Binder edits against a MarR family regulator from Micrococcaceae

The site on this target, a DNA-binding MarR family transcriptional regulator from Micrococcaceae, poses a mixed chemical problem. A helical patch of small polar and nonpolar side chains lies among acidic and basic ones, so a binder must cover the patch while accommodating charges of both signs.

Target sequence: MTQVPLETDLDRLSRSPLSEEVTFLIARVSSLANAKANASLRELGLKVRSYSVLNLAASDLNPTQRELAHMLSLDPSQIVALVDELENAGLILREQDPRDRRQKVITATVEGEALLAEARERTQAAQAESLAPLTPEEQLAFRETMLRLAFNE

Starting binder sequence: EKKIIIIKLYLDEDEDDDKKYIHAHDEDGDDDDKYGYAEDYKEEKDGKLDIKFYVFDDYGDKTYYKVYAPYTKEYNNKGNLRKVELKVDYYELQ

Computed backbone of the complex, before any changes:
């Protein structure tokens, strides 16, 4: 019996001109990477977006909800819901901004920092898995290129 | 088979705007969370909330709903209404 592999649907469809469009490739890579990250966080009760809010809250940068929405490129309604979820779980607090008492900032609780430490290990492992097809040299170049695209506005 | 949608209305007491944020999701927690804004709401004497809101679909288009249902409330430390929650049968959404 011959063991020649059959062509997969992705092998066939990747011949489309769509596969040459960088914006499509970004979207597909993002979707695949997020799926791995979300799977890695499931047992902790987190997803990529709630992990991202918790990460920013624990950073001593004292982000407001508006700043979180901007950084994460999410609608304000999504941030409000994410913050409420994390607050109800005891992982973050809303505190008065020490520099402007008219606004509140988001900070992590002790419990939130502990969960973040576990979550970070899992997201780092998921990221390594997502990037595994690249050589270390390619991974460095990729990060550099992505940084220019993500924060040059 | 009954499918319950949880609708959360958030009132932003910490911001300068009067926006009323909506999060709607399946009670069982599957991947159909939707987010948007309330246009108007009114607490009625019979213990129900009359609320009109919209949520964004995956393409950014608005889907509008009007709901009349029992609700619960949460207040902030200053005694102001912070959050309202409703549960509705999915098949009764308009």
């Amino acid at each position: 019996m011959t063991q020649v592999p059959l062509e997969t649907d992705l092998d066939r469809l990747s011949r489309s001109p769509l596969s040459e469009e960088v914006t499509f490739l970004i979207a597909r890579v993002s979707s695949l990477a997020n799926a791995k990250a979300n799977a890695s966080l499931r047992e902790l009760g987190l997803k990529v977006r709630s992990y991202s809010v918790l990460n920013l809250a624990a950073s001593d940068l004292n982000p407001t909800q508006r700043e979180l929405a901007h950084m994460l490129s999410l609608d304000p309604s999504q941030i409000v819901a994410l913050v409420d979820e994390l607050e109800n779980a005891g992982l973050i607090l809303r505190e008065q901004d020490p520099r402007d008492r008219r606004q509140k900032v988001i900070t992590a609780t002790v419990e939130g920092e502990a969960l973040l430490a576990e979550a970070r290990e899992r997201t780092q492992a998921a990221q390594a898995e997502s990037l595994a097809p690249l050589t270390p040299e390619e991974q460095l170049a990729f990060r550099e290129t992505m940084l220019r695209l993500a924060f040059n506005e | 088979e009954k499918k319950i949608i949880i609708i959360k209305l958030y009132l932003d007491e910490d911001e300068d705007d009067d926006k009323k944020y909506i999060h709607a999701h399946d009670e069982d927690g599957d991947d159909d969370d939707k987010y948007g804004y309330a246009e108007d709401y009114k607490e009625e004497k019979d213990g129900k909330l009359d609320i009109k809101f919209y949520v964004f679909d995956d393409y950014g288009d608005k889907t509008y709903y009007k709901v009349y249902a029992p609700y619960t409330k949460e207040y902030n430390n200053k005694g102001n209404l912070r959050k309202v929650e409703l549960k509705v049968d999915y098949y009764e959404l308009q």

The 94-residue minibinder lays its strands across the target's helix from Pro76 to Asn88, with loops reaching outward. Nothing here is measured in a lab: the structures are computed, and each effect is called from a model's view of the interface. Each variant is built on, and compared with, the best design so far, called the working design. Edited residues are always the binder's.

Tyr37 to Phe edits a third-strand residue that lies against the target's Asp75 and hydrogen-bonds to it. If this edit were made, binding would probably be severely compromised. The model finds no reliable placement for the binder. Phe keeps the ring and lacks only the hydroxyl, so the bond to the carboxylate likely matters.

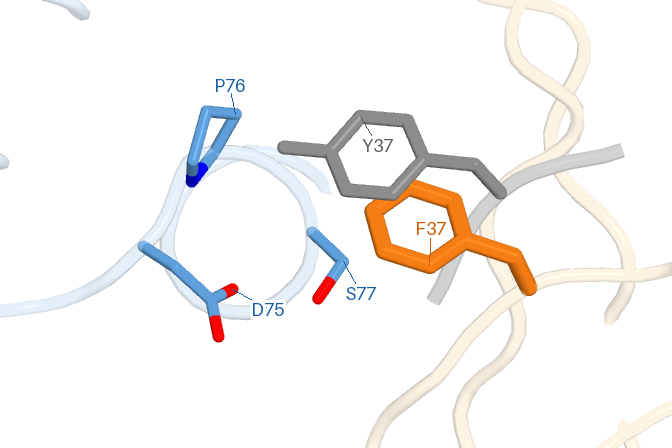
Tyr37 to Phe beside target Asp75, Pro76 and Ser77, with the old side chain gray, the new one orange and target residues blue. Here and below, any dashes link polar atoms that lie close in one sampled model; the text follows the consensus of the predictions, so the two can differ.

Asp31 to Glu lengthens a loop side chain that forms a salt bridge with the target's Lys47. Modelled with the target, this variant seemingly binds about as well. Glu31 holds no lasting contact, which suggests that the bridge contributes little. The working design keeps Asp.

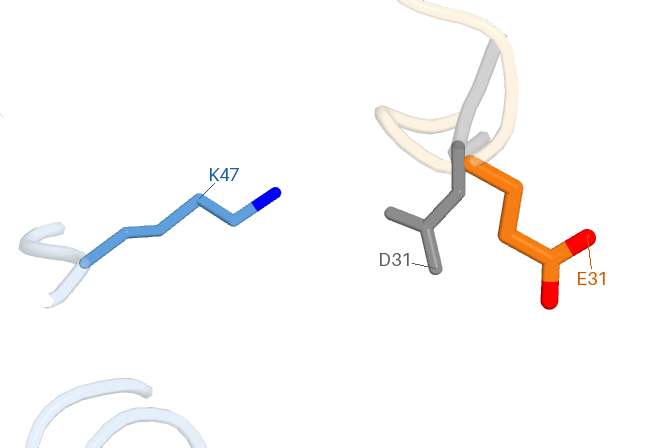
Asp31 to Glu near target Lys47.

Tyr35 to Leu replaces a third-strand ring resting on the target's Ser77, Gln78 and Ala81. Given this edit, the model would expect greatly diminished binding. The docking becomes uncertain, perhaps because a shorter, branched side chain cannot cover the same stretch of helix.

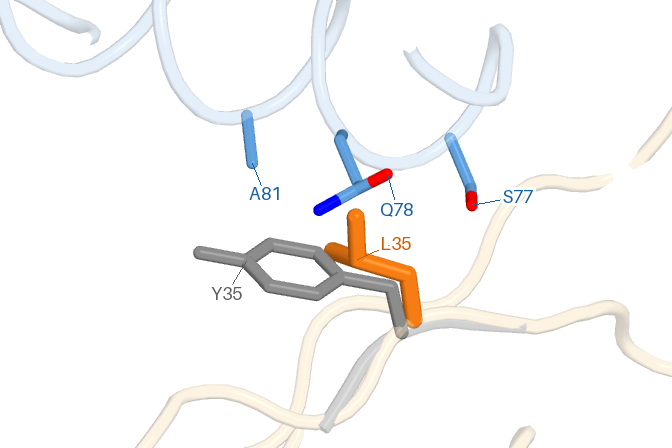
Tyr35 to Leu, laid onto the earlier pose, with target Ser77, Gln78 and Ala81.

Arg82 to Asn edits a seventh-strand residue that pairs with the target's Asp84 and Glu87, while sitting near the like charge of target Arg94. With this edit, binding would probably be weaker. No dependable complex emerges. Losing two salt bridges seems to cost more than easing the repulsion returns.

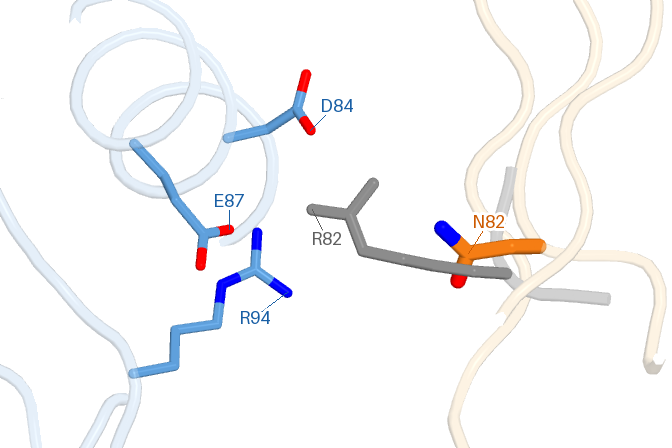
Arg82 to Asn with target Asp84, Glu87 and Arg94.

Asp31 to Glu and Arg82 to Tyr together alter the partner of target Lys47 and that of target Asp84 and Glu87. The modelled variant is seemingly a much weaker binder, and its position is unresolved. Since Glu31 alone makes little difference, the loss of Arg82 is the likelier cause, though the edits may interact.

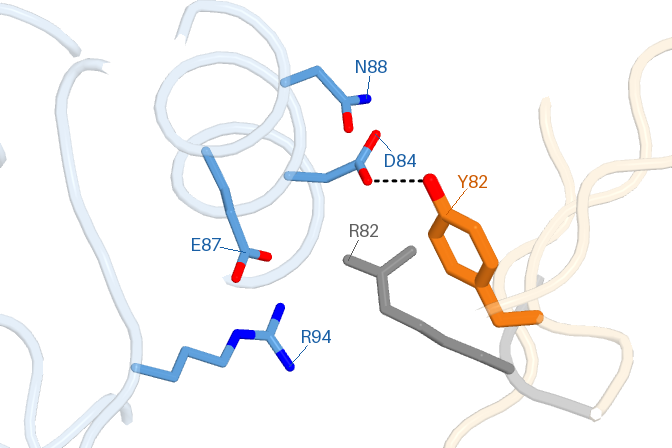
Arg82 to Tyr with target Asp84, Glu87, Asn88 and Arg94.

Tyr21 to Trp enlarges a second-strand ring lying on the target's Pro76, Ser77 and Val80, while Asp31 to Leu removes the charge facing target Lys47. Given both, the model would expect sharply diminished binding. It cannot settle on an arrangement. Trp may crowd the helix, or Leu may suit the charged surroundings poorly; neither is tested alone.

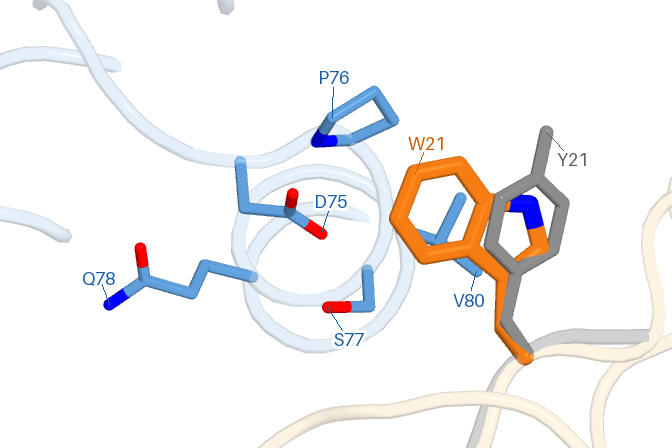
Tyr21 to Trp, laid onto the earlier pose, with target Asp75, Pro76, Ser77, Gln78 and Val80.

Tyr37 to His puts a smaller, polar ring in place of the one bonded to target Asp75. If it were made, binding would probably suffer badly. The complex is poorly defined. His can donate a hydrogen bond but has a shorter reach, so this result and the Phe result suggest that both the donor and its placement count.

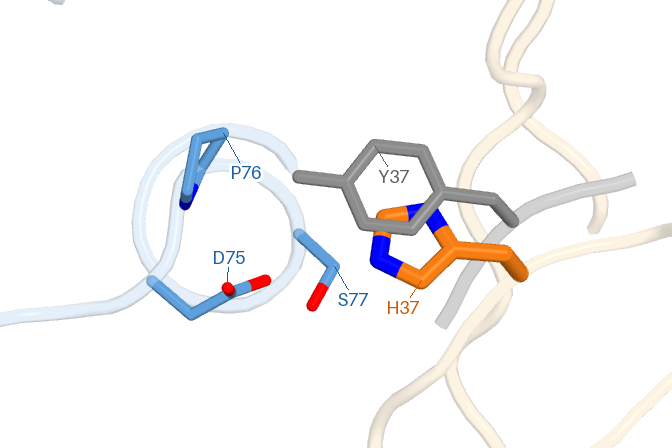
Tyr37 to His with target Asp75, Pro76 and Ser77.

Tyr10 to Asn edits a first-strand residue that covers the target's Val80, Ala81 and Asp84 and hydrogen-bonds to that aspartate. In the model, this variant is seemingly a far weaker binder. No convincing fit is found. Asn remains polar, but probably lacks the length and surface to cover the nonpolar pair and reach the acid.

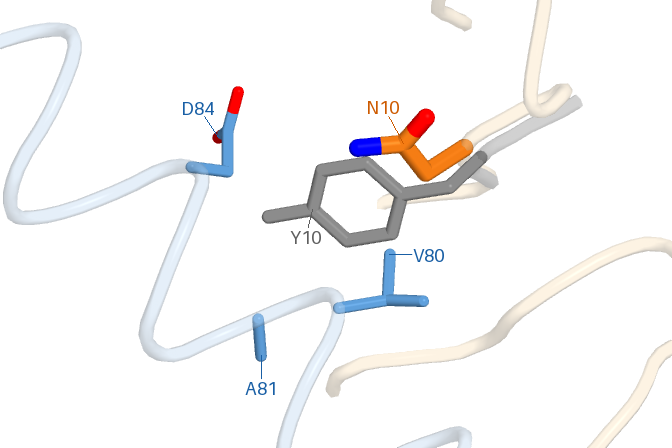
Tyr10 to Asn with target Val80, Ala81 and Asp84.

Tyr37 to His and Arg82 to Asp change the partner of target Asp75 and reverse the charge facing target Asp84 and Glu87. The model would expect heavily diminished binding, and offers no trustworthy docking. An acid facing acids is plausibly unfavorable, but His37 alone produces a loss of this kind, so the share due to Asp82 is unknown.

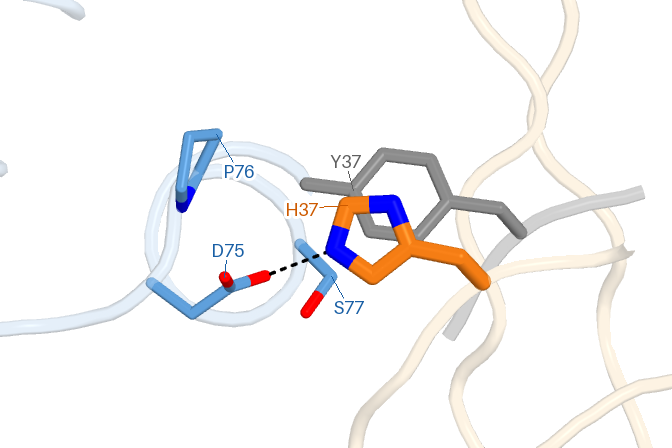
Tyr37 to His, from the variant with Asp82, beside target Asp75, Pro76 and Ser77.

Gly36 to Ser adds a side chain between binder Tyr35 and Tyr37, where the glycine only grazes target Ser77. With this edit, binding would probably be severely compromised. The binder has no clear placement. So faint a contact does not explain the loss; Ser may disturb the strand that carries both tyrosines.

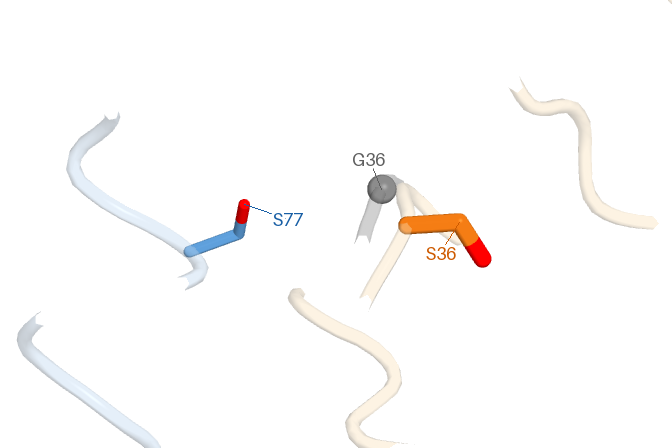
Gly36 to Ser, laid onto the earlier pose, near target Ser77.

Glu15 to Asp shortens a loop residue that forms a salt bridge with the target's Arg66. The modelled variant is seemingly little different as a binder. Asp15 makes no persistent contact, so this bridge also appears dispensable. The edit is not kept.

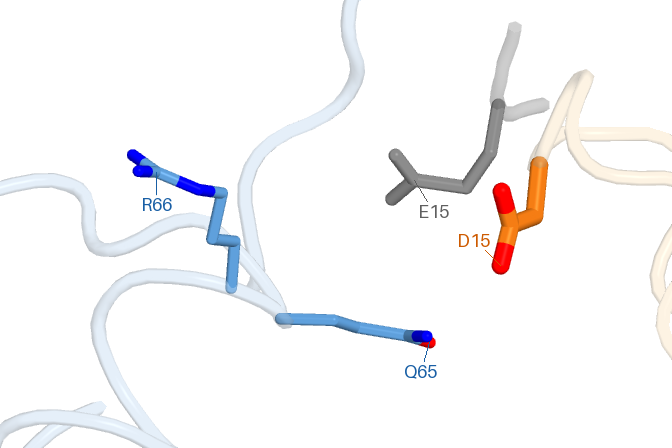
Glu15 to Asp near target Gln65 and Arg66.

Arg82 to Phe puts a nonpolar ring where the arginine pairs with target Asp84 and Glu87. Given this edit, the model would expect diminished binding. The docking is again uncertain. Every replacement tried here removes the positive charge, which this acidic stretch appears to favor. The starting binder remains the working design.

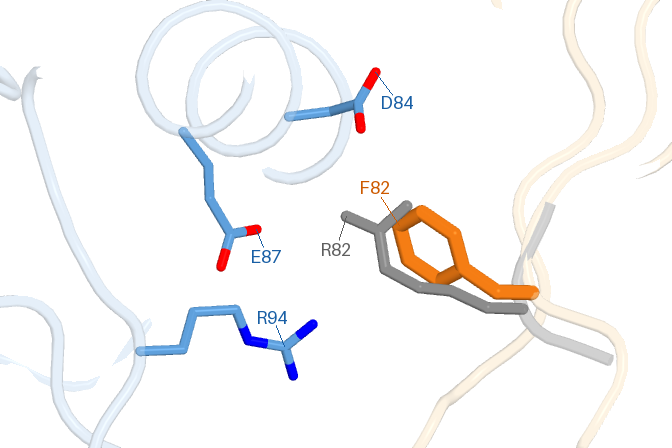
Arg82 to Phe with target Asp84, Glu87 and Arg94.

Lys83 to Tyr edits the next residue on that strand, which also forms a salt bridge with target Asp84. If it were made, binding would probably improve. Tyr83 only brushes Asp84, but its surroundings change. Binder Arg82 now rests against and hydrogen-bonds to target Asn88, giving up its bridge to target Glu87 and its closeness to target Arg94. Binder Glu74 is also no longer near target Asp84. The gain may therefore come from the new bond and the relief of two like-charge pairings. Tyr83 joins the working design.

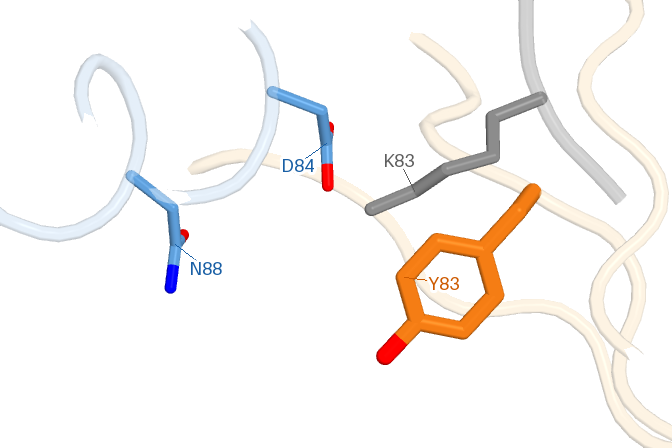
Lys83 to Tyr with target Asp84 and Asn88.

Asp14 to Ser removes a loop charge that lies against and pairs with target Lys104, and Tyr37 to Phe edits the ring now touching target Ser77 as well as bonding to Asp75. Modelled with the target, this variant is seemingly a much weaker binder, with no reliable placement. Phe37 alone has a similar effect on the starting binder, so little can be inferred about Ser14.

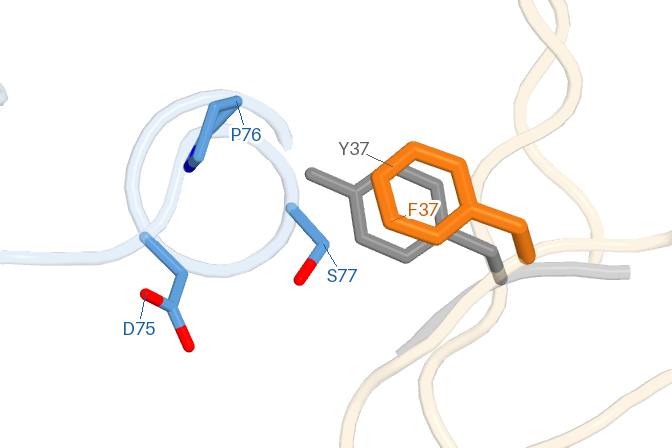
Tyr37 to Phe, from the variant with Ser14, beside target Asp75, Pro76 and Ser77.

His23 to Arg replaces a second-strand ring sitting on the target's Ala81. Given this edit, the model would expect diminished binding. Arg23 gains a salt bridge with target Glu85 but leaves Ala81. An exposed ion pair, competing with water, is probably a poor exchange for a close fit over the alanine. His23 stays.

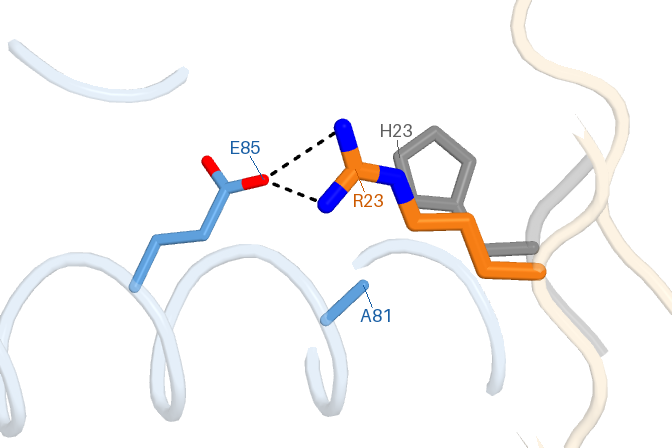
His23 to Arg with target Ala81 and Glu85.

Glu15 to Phe edits a loop residue that, in the current working design, only skims target Gln65. With this edit, binding would probably be stronger. Phe15 nestles against the target's Gln65, Arg66, Pro76, Ile79 and Val80, and there is a backbone hydrogen bond with Arg66. Binder Asp12 also comes to rest on target Val80. The ring likely buries nonpolar surface that neither Glu nor Asp uses. Phe15 is carried forward.

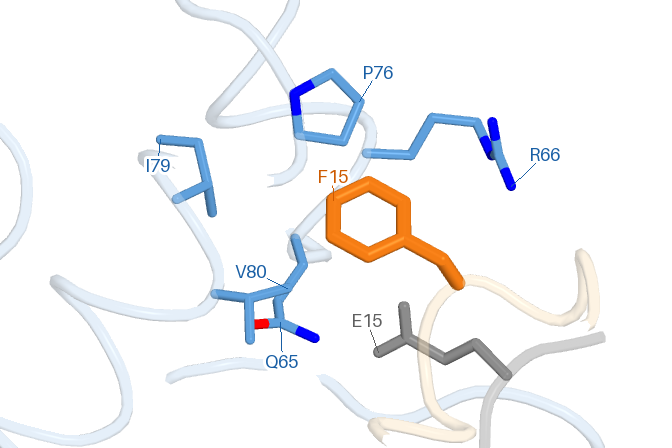
Glu15 to Phe, with the old binder laid onto the new pose, among target Gln65, Arg66, Pro76, Ile79 and Val80.

Lys45 to Asp, in a loop, and Lys62 to Ile, on the fifth strand, edit two residues with no regular target contact. The modelled variant is seemingly a stronger binder. Neither new residue settles against the target, so contacts do not explain the gain. A more negative overall charge or a steadier strand could contribute, but the edits cannot be separated. Both enter the working design.

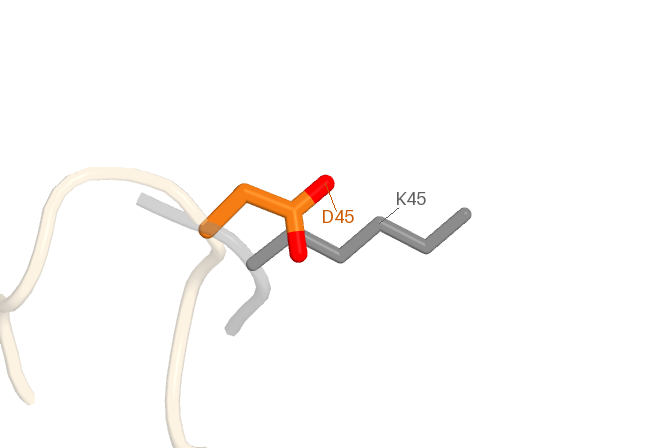
Lys45 to Asp, with no target residue close enough to draw.

Asn77 to Lys, in a loop, and Val84 to Ser, on the seventh strand, likewise edit binder residues that make no sustained target contact. Given both, the model would expect essentially unaltered binding. The new side chains also stay clear of the target, which fits the lack of effect. Neither is kept.

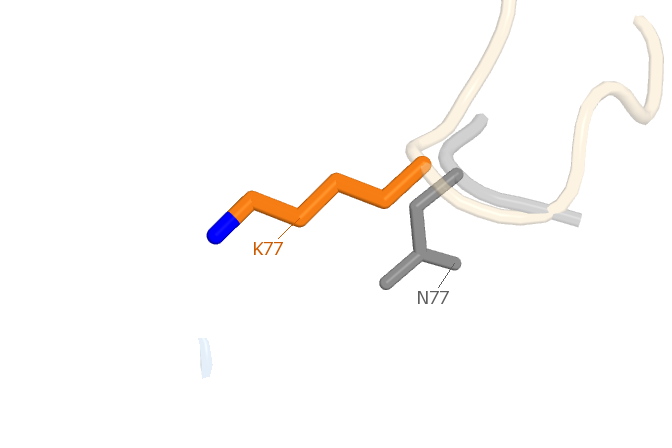
Asn77 to Lys, with no target residue close enough to draw.

The best design overall carries Glu15 to Phe, Lys45 to Asp, Lys62 to Ile and Lys83 to Tyr. It is predicted to bind far better than the start, and its interface is modelled with confidence.

Final binder sequence: EKKIIIIKLYLDEDFDDDKKYIHAHDEDGDDDDKYGYAEDYKEEDDGKLDIKFYVFDDYGDITYYKVYAPYTKEYNNKGNLRYVELKVDYYELQ

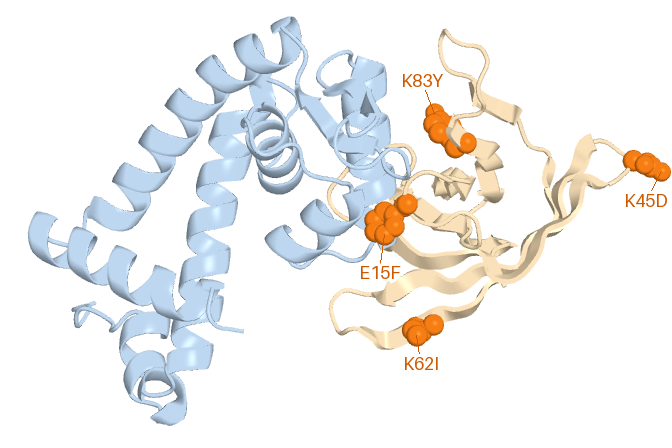
The final complex, with the target pale blue, the binder pale orange and side chains that differ from the start as orange spheres.

The predictions favor a binder that covers this target's helix with rings: Tyr10 over target Val80, Ala81 and Asp84, Tyr35 over target Ser77, Gln78 and Ala81, and the compact His23 on target Ala81. Tyr37 appears to need its hydroxyl and full reach for target Asp75, with Gly36 preserved beside it. Tyr21 on target Pro76, Ser77 and Val80 is worth retaining, though it is never edited alone. At binder position 15, the model prefers Phe to an acid, drawing target Ile79 and its neighbors into the interface.

Among the charges, the predictions favor Arg82 facing target Asp84 and Asn88, with Tyr rather than Lys at binder position 83. In the final model, binder Asp12 and Asp14 pair with target Arg94, Asp14 also pairs with target Lys104, and binder Phe56 lies against target Asp75, but their individual value is untested. The bridge to target Lys47 seems optional. The predictions argue against shrinking the tyrosines at binder positions 10, 35 and 37, removing the charge of Arg82, or trading close packing for an exposed salt bridge.